# Recognition of a gamma-butyrobetaine hydroxylase-like domain by a nanobody

Target, a gamma-butyrobetaine hydroxylase-like N-terminal domain-containing protein: MSQNFGSQHCPEEIKVKKAERRLDIRFEDGAEFQIPAELLRVESPSAEVQGHGPGEKTLVAGRSHVGIIAVEPVGNYAVKIVFDDLHDSGIYTWDCLYWLGASQDQIWREYEAALAAAGLSRHPNATSTQAAAPKQSGCGCGSGGKGGCG

Starting nanobody (VHH, 126 residues): QVQLVESGGGLVQPGGSLRLSCAASGFTIEEYEMNWVRQPPGKGLEWVSGIAGKVSIITYADSVEGRFTIIRDNDKKMVYLQMTSLKTEDTAVYYCAKDAEENRFYVGGDGEYDSEGQGTQVTVSS

Predicted starting complex, target first:
Amino acid sequence: MSQNFGSQHCPEEIKVKKAERRLDIRFEDGAEFQIPAELLRVESPSAEVQGHGPGEKTLVAGRSHVGIIAVEPVGNYAVKIVFDDLHDSGIYTWDCLYWLGASQDQIWREYEAALAAAGLSRHPNATSTQAAAPKQSGCGCGSGGKGGCG
Amino acid sequence: QVQLVESGGGLVQPGGSLRLSCAASGFTIEEYEMNWVRQPPGKGLEWVSGIAGKVSIITYADSVEGRFTIIRDNDKKMVYLQMTSLKTEDTAVYYCAKDAEENRFYVGGDGEYDSEGQGTQVTVSS
Repeated sequence: MSQNFGSQHCPEEIKVKKAERRLDIRFEDGAEFQIPAELLRVESPSAEVQGHGPGEKTLVAGRSHVGIIAVEPVGNYAVKIVFDDLHDSGIYTWDCLYWLGASQDQIWREYEAALAAAGLSRHPNATSTQAAAPKQSGCGCGSGGKGGCG
Repeated sequence: QVQLVESGGGLVQPGGSLRLSCAASGFTIEEYEMNWVRQPPGKGLEWVSGIAGKVSIITYADSVEGRFTIIRDNDKKMVYLQMTSLKTEDTAVYYCAKDAEENRFYVGGDGEYDSEGQGTQVTVSS
């Protein structure tokens, strides 16, 4: 198709690898990526993960075993992915998938560093999903006028 | 009226190749998951592969990954299953099946089928 309607990258084929918990994507420009379901989940372009403005992104932990149970096309430009932890609000444009694939080494390094700094793990445990929420309060810090409560 | 007609089955030696065809009519095939399922002798149905969406979102059963390729031609309303490196355990009646749900494609053939063809026999034998 000569008209991409706002997409710079167009996939030819998306293979869902259920056992490997990943997407394998071939794009028309010859690029091929293997994108783990965990990476898709923790970088979900959803309000739950990205928030509603700059700096509101949630550090999502405990998803090393997450799988994909369904995929829904959205127009001709994206897919919605349904994960087995019931997260289904991310709409992944073709350009988003290309970026995740092409940049995944750097994204992974930054993600693992953020987990380490927060004392969190990729692996599931009893507190991982709630411990990732950003603190909205600075009241405990004693500086009163800083505005760290919200 | 939805119709699915399979063809291309036959007798083949182990290690051989065969291409199954499914002619579809009465619906827009890229709006649904189209699946190959098979019934080995004396056993229940076993999902083999699925293809869905304009972009070709594809899944395979572990037992056929790397050996079978699902192909769809939207203009001709055809779905194919290219089989290579065939084994005796691939012997089955192969059916082309349409998933009931439009616009959601369940990984691993977990959807509900509302249509299937009469089947085509594949026999892999020395």

Residues are numbered sequentially along each chain, rather than by an antibody convention. All structures and outcomes described here were computed, and none has been verified by measurement.

The site consisted mainly of the target strands E12–K17 and I69–P73. Along the first, binder S56 and I58 formed main-chain hydrogen bonds with target I14, and I58 also with V16. Binder V55 lay against target P11, I14 and W94, while binder E65 formed a salt bridge with target K17. Along the second, binder F105 and V107 paired with the main chain of target V71 and I69, respectively, and binder R104 formed a salt bridge with target E72. Each round made one or more substitutions in the running best, initially the starting nanobody, and was judged against it.

1. The double substitution E31K/S56P weakened predicted binding. Position 31 had no lasting contact with the target in either form. P56 kept the main-chain hydrogen bond to target I14 and added packing against P11, E12 and E13. Its neighbor V55, however, exchanged target P11 and I14 for P73, and binder F105 lost contact with P73. This rearrangement may have outweighed the new packing, but the round did not separate the two substitutions. The starting design was retained.

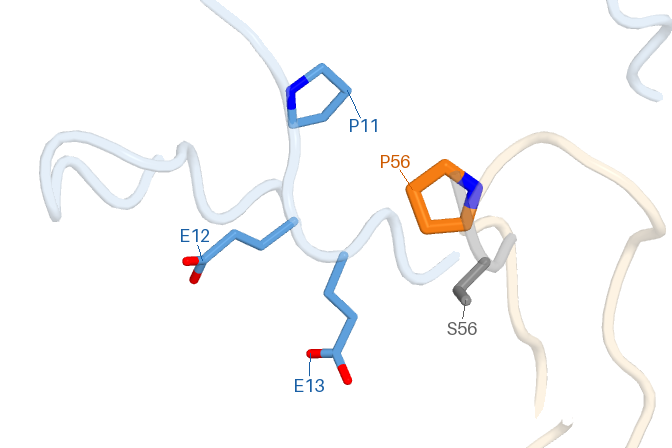
Binder S56P beside target P11, E12 and E13, with the old side chain in gray, the new one in orange and target residues in blue. These views use one predicted model apiece and draw its polar contacts as dashes; only those that persist from model to model count as bonds in the text.

2. With A52L, predicted affinity rose. Alanine had made no persistent contact, whereas the longer leucine reached the ring of target P73. Binder I57 also came to rest on P73, and binder T59 and N103 gained hydrogen bonds to the main chain of target V16 and P73, respectively. A proline ring offers a nonpolar surface, and covering it with an aliphatic group plausibly helped seat the neighboring residues. A52L was carried forward.

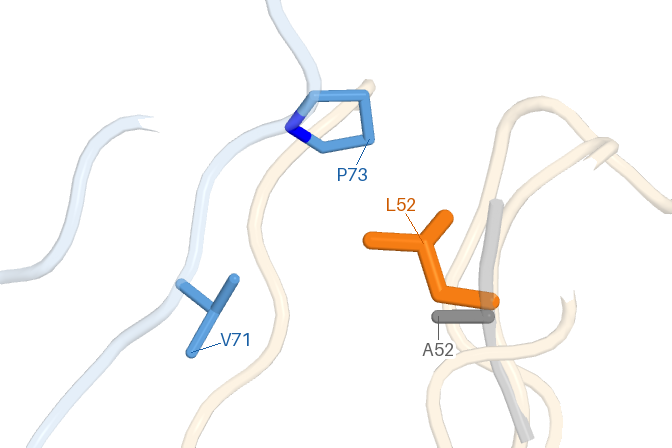
Binder A52L with target V71 and P73.

3. V107K was strongly disfavored by the calculation. Valine had nestled among target V16, K18, I68 and I69 while pairing with the main chain of I69; lysine held none of these contacts. The hydrogen bonds from binder T59 and N103 also disappeared, as did a salt bridge from binder E65 to target K15. A long, positively charged side chain was probably incompatible with a largely nonpolar hollow bordered by the target's own K18. Valine was kept.

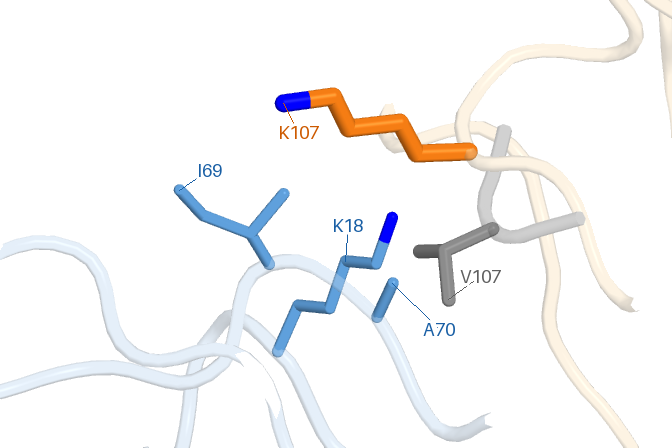
Binder V107K near target K18, I69 and A70, with the old binder superimposed on the new pose.

4. G108L was expected to reduce affinity. Glycine had only grazed target K18, and leucine packed against it, so the contacts alone did not account for the result. Glycine permits main-chain conformations that are costly for other residues, and the loop may have needed that freedom next to V107. The substitution was not adopted.

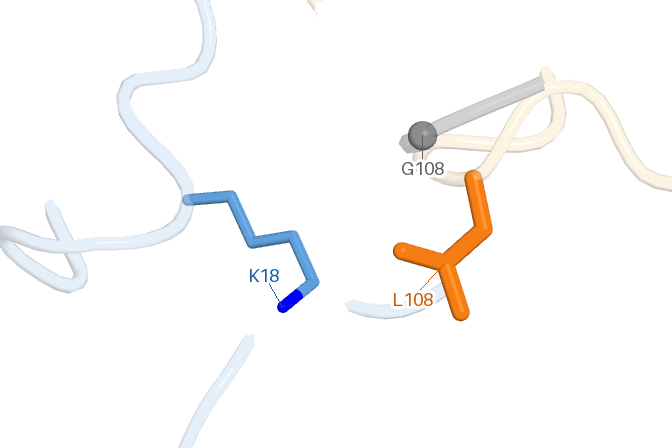
Binder G108L beside target K18.

5. Predicted binding was much weaker with Y106F. Tyrosine had made only marginal contact with target I69, while phenylalanine lay against V16 and formed a main-chain hydrogen bond with V71. Elsewhere, target K15 lost its packing with binder I58 and its salt bridge with binder E65, and binder N103 lost its hydrogen bond to target P73. Removing the hydroxyl group apparently shifted the loop, gaining local contact at the expense of the wider interface. Tyrosine stayed.

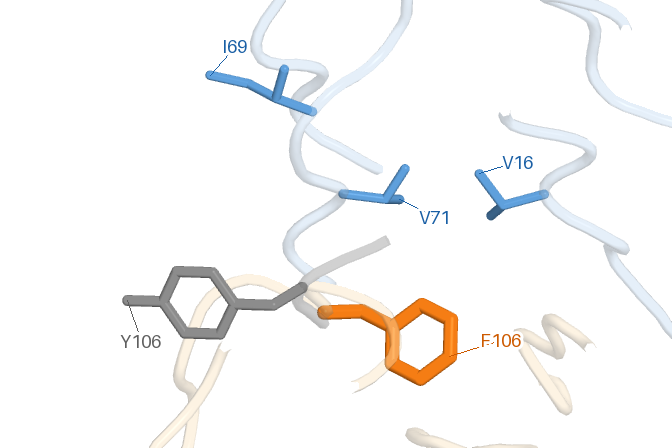
Binder Y106F with target V16, I69 and V71.

6. Predicted affinity fell sharply with I57N. Isoleucine had rested on target V71 and P73, but the variant could not be placed reliably on the target, so no new contacts could be assigned. An amide is costly to remove from water unless it finds hydrogen-bonding partners, which these nonpolar side chains were unlikely to supply. The running best was unchanged.

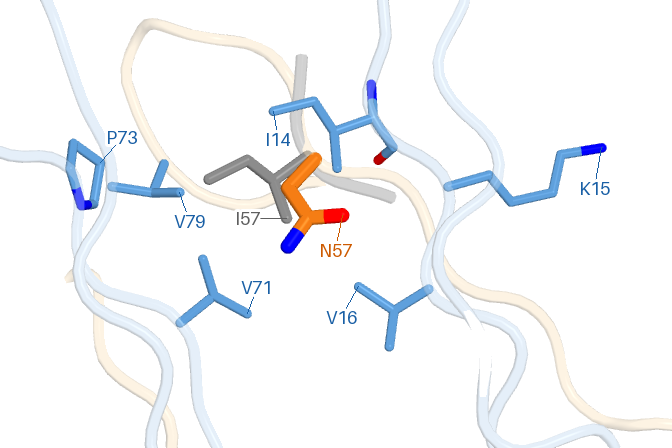
Binder I57N, superimposed on the earlier design's pose, among target I14, K15, V16, V71, P73 and V79.

7. The calculation disfavored L52Y. Tyrosine still covered target P73, as leucine had, but binder I57 lost its packing on target V71 and P73, and binder I58 drew away from target K15. The aromatic ring may have crowded its neighbors. Together with round 2, this suggested a size window in which alanine was too short and tyrosine too bulky. Leucine was retained.

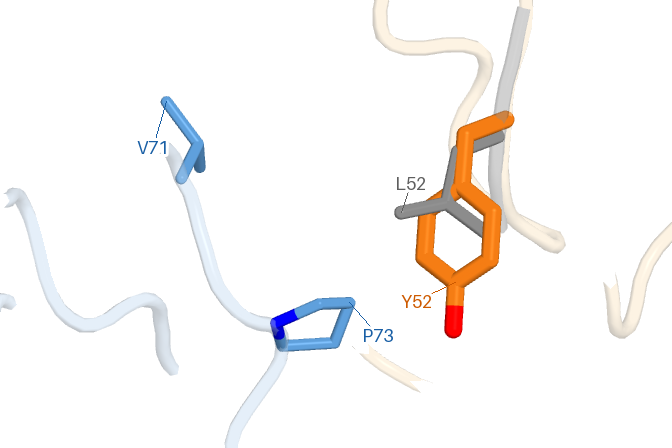
Binder L52Y with target V71 and P73.

8. V107I gave weaker predicted binding. Isoleucine preserved the packing on target V16, K18, I68 and I69 and the main-chain bond to I69, but binder F105 no longer packed against target V71. The hollow may already have been well filled by valine, so that one extra carbon displaced the adjoining loop. The A52L design remained the running best.

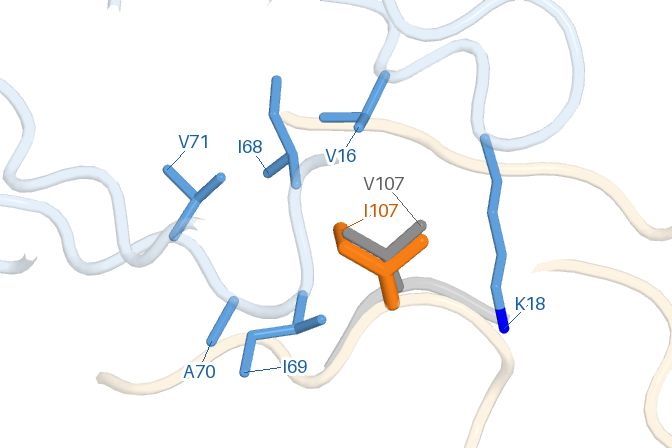
Binder V107I among target V16, K18, I68, I69, A70 and V71.

9. F105L was expected to enhance affinity. Phenylalanine had both packed against target V71 and paired with its main chain, and leucine kept only the hydrogen bonding. No new contact explained the gain. Possibly the main-chain pairing mattered most here and was easier to accommodate with a smaller side chain. The running best became A52L/F105L.

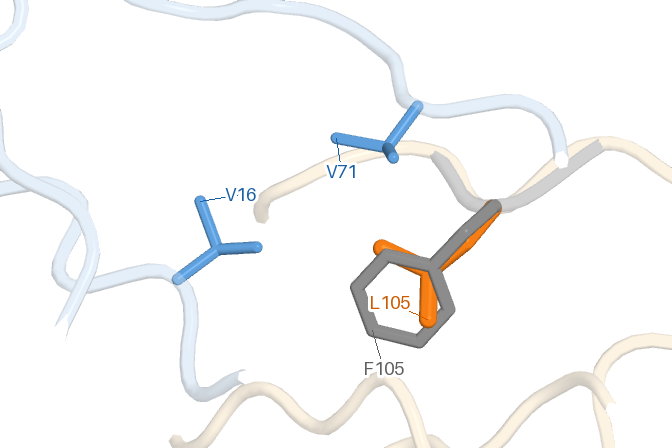
Binder F105L near target V16 and V71.

10. N103G left predicted affinity essentially unchanged. Asparagine had lain against target P73 and hydrogen-bonded to its main chain, whereas glycine merely brushed V71, E72 and P73. The lost interactions seemed to have little net value, as can happen where water competes for a hydrogen bond. The substitution was not taken up in this round.

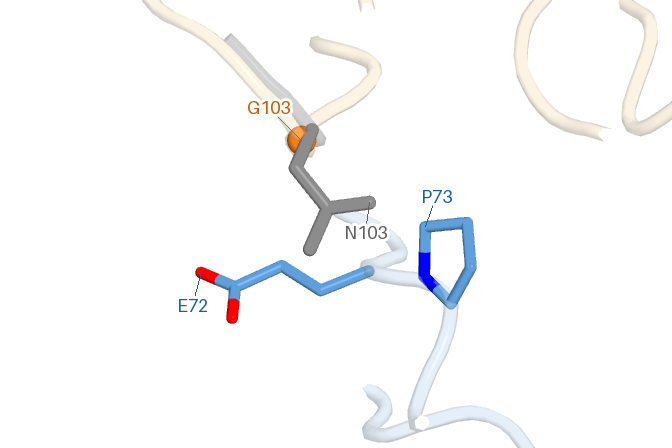
Binder N103G beside target E72 and P73.

11. Predicted affinity fell with R104K/V107L. Arginine had packed on target A70 and E72 and formed a salt bridge with E72, although it lay near the like charge of K80. Lysine kept only the A70 contact. L107 reproduced the contacts of valine, while binder Y106 gained packing on target A70 and binder I58 lost it on K15. Either the missing salt bridge or the extra bulk at 107 could have been responsible, and neither substitution was kept.

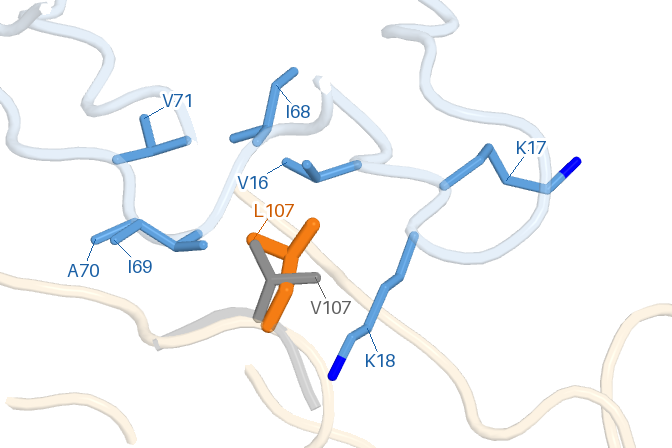
Binder V107L among target V16–K18 and I68–V71.

12. T28N was neutral in the calculation. Neither threonine nor asparagine engaged the target in a sustained way, consistent with a position outside the interface. Binder T59 lost its packing on target V16 without evident cost. The running best remained A52L/F105L.

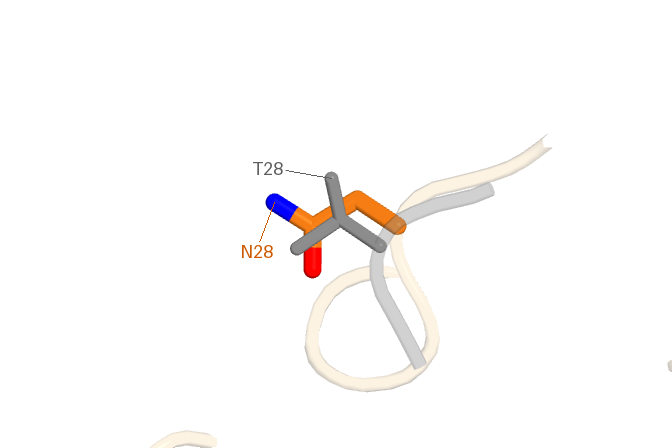
Binder T28N, with no target residue near enough to be drawn.

13. E31K on its own made no appreciable difference to predicted binding. Both side chains stayed clear of the target, which probably explained why a charge reversal was tolerated. This made E31K a less likely cause of the loss in round 1, although the binder had since changed at positions 52 and 105. Glutamate was retained.

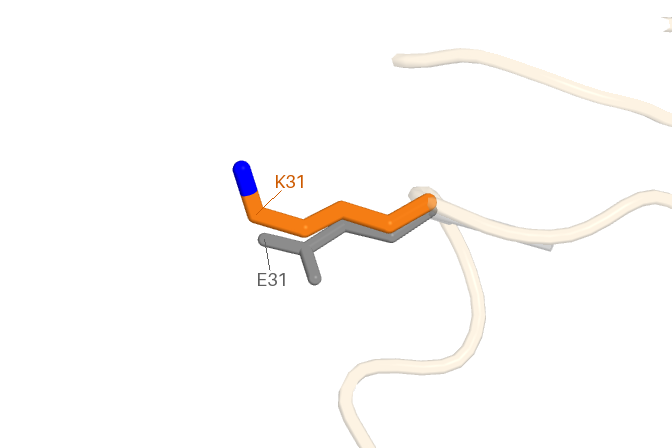
Binder E31K, with no target residue within drawing range.

14. Predicted binding became stronger with S56P/N103G. Proline maintained the main-chain hydrogen bond that serine had made to target I14. G103 again gave up the hydrogen bond and packing at target P73, and binder I58 lost contact with target K15. Because N103G alone had been neutral on the same background, the comparison pointed to proline, at least in the presence of G103. Its ring may have held the main chain in a shape suited to strand pairing. Any such benefit appeared to depend on context, since in round 1 proline had come with a displaced V55 and weaker predicted binding. Both substitutions were carried forward.

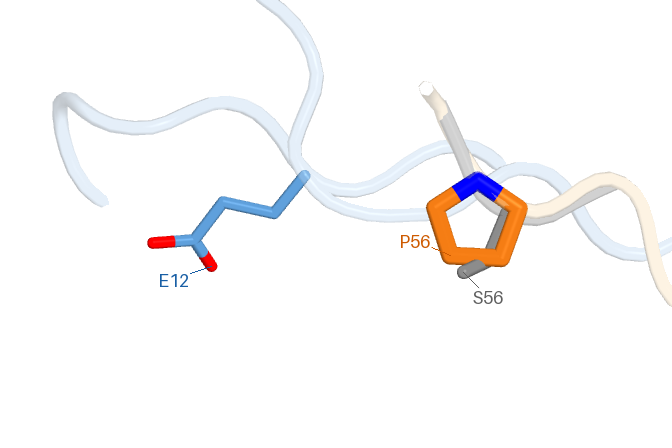
Binder S56P beside target E12.

15. P56G was expected to reduce affinity greatly. The main-chain bond to target I14 survived, so the contacts offered no explanation. Glycine is the most flexible residue and proline the most constrained, and the result was consistent with a higher cost of ordering this segment against the target. Proline stayed in the running best.

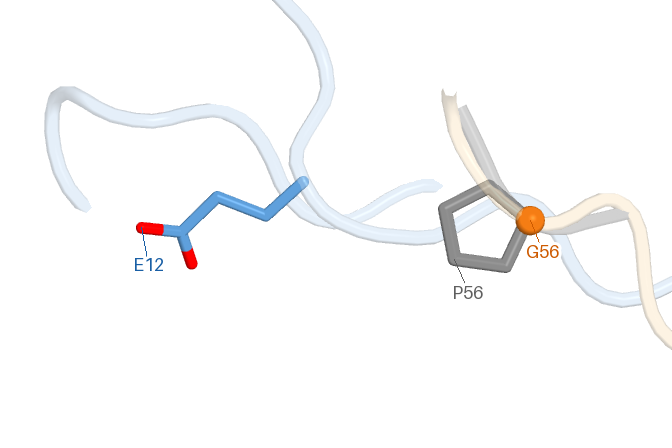
Binder P56G beside target E12.

16. With I58V, predicted affinity held level. Valine preserved the packing on target E13 and the main-chain bonds to I14 and V16, and added contact with K15. Both residues are β-branched and suit an extended strand, which probably mattered more than their difference in size. Isoleucine was kept.

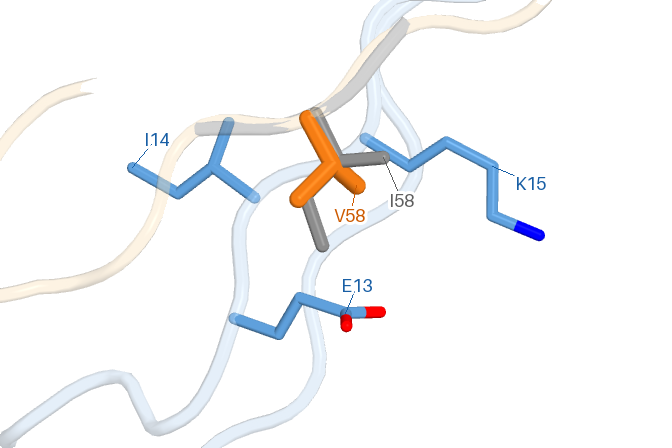
Binder I58V along target E13, I14 and K15.

17. G103R was neither favored nor disfavored by the calculation. Where glycine had only skimmed the surface, arginine lay on target P73 and hydrogen-bonded to the main chain of P73 and G75. Binder R104 was no longer close to the like charge of target K80, but binder E65 lost its salt bridge to target K15. These changes may have canceled, or each may have been worth little. Glycine remained.

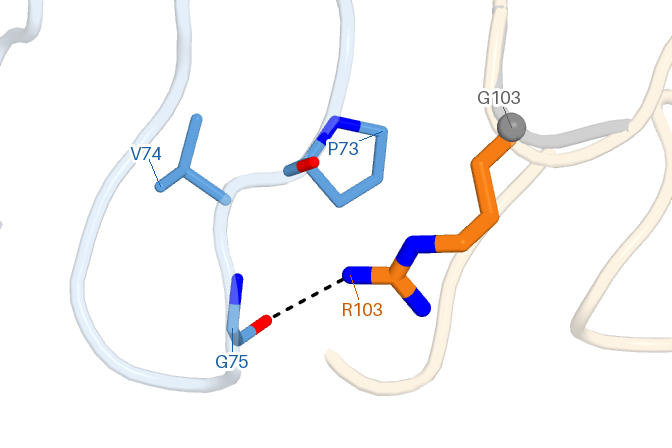
Binder G103R near target P73, V74 and G75.

18. G103Y gave about the same predicted binding as the running best. Tyrosine, like glycine, made only glancing contact with target V71, E72 and P73. The similar results for asparagine, glycine, arginine and tyrosine suggested a permissive position at the rim of the site. The substitution was not adopted.

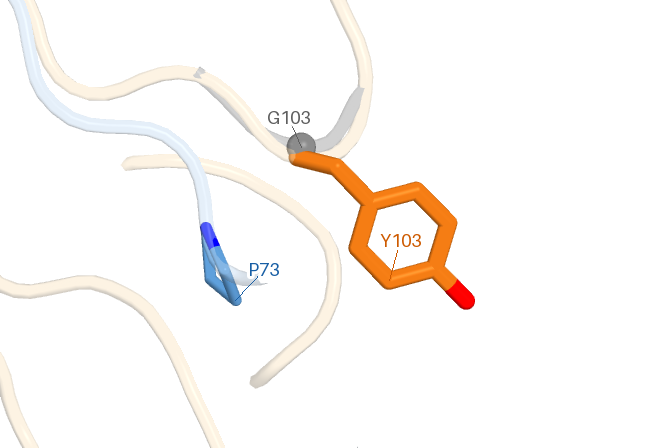
Binder G103Y beside target P73.

The best design overall was A52L/S56P/N103G/F105L, obtained in round 14. Its predicted binding was much stronger than that of the starting nanobody, and its interface was modelled with confidence.

Final sequence: QVQLVESGGGLVQPGGSLRLSCAASGFTIEEYEMNWVRQPPGKGLEWVSGILGKVPIITYADSVEGRFTIIRDNDKKMVYLQMTSLKTEDTAVYYCAKDAEEGRLYVGGDGEYDSEGQGTQVTVSS

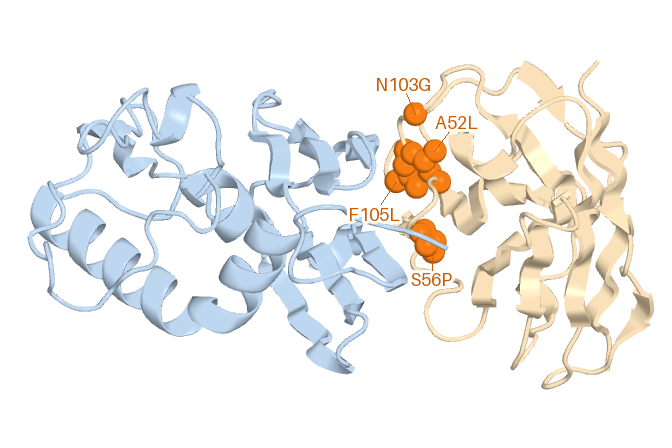
The whole final complex, with the target in pale blue, the binder in pale orange and side chains that differ from the start as orange spheres.

For this target, the predictions favored a binder that paired its main chain with both strands: binder positions 56 and 58 with target I14 and V16, and positions 105 and 107 with target V71 and I69. Proline was preferred at 56 in the final context and leucine over phenylalanine at 105, while either isoleucine or valine served at 58. Around this pairing, the calculation favored aliphatic side chains of matched size: leucine at 52 over target P73, isoleucine at 57 against I14, V71 and P73, and valine at 107 among V16, K18, I68 and I69.

The favored design also kept salt bridges from binder R104 to target E72 and from binder E65 to target K15 and K17, as well as the packing of binder V55, T59 and Y60, although none of these residues was tested alone. Binder positions 28, 31 and 103 tolerated the single substitutions tried. The changes most to be avoided, according to the predictions, were a polar residue at 57, a positive charge at 107, glycine at 56 and loss of the tyrosine hydroxyl at 106, followed by bulk beyond leucine at 52, valine at 107 or glycine at 108.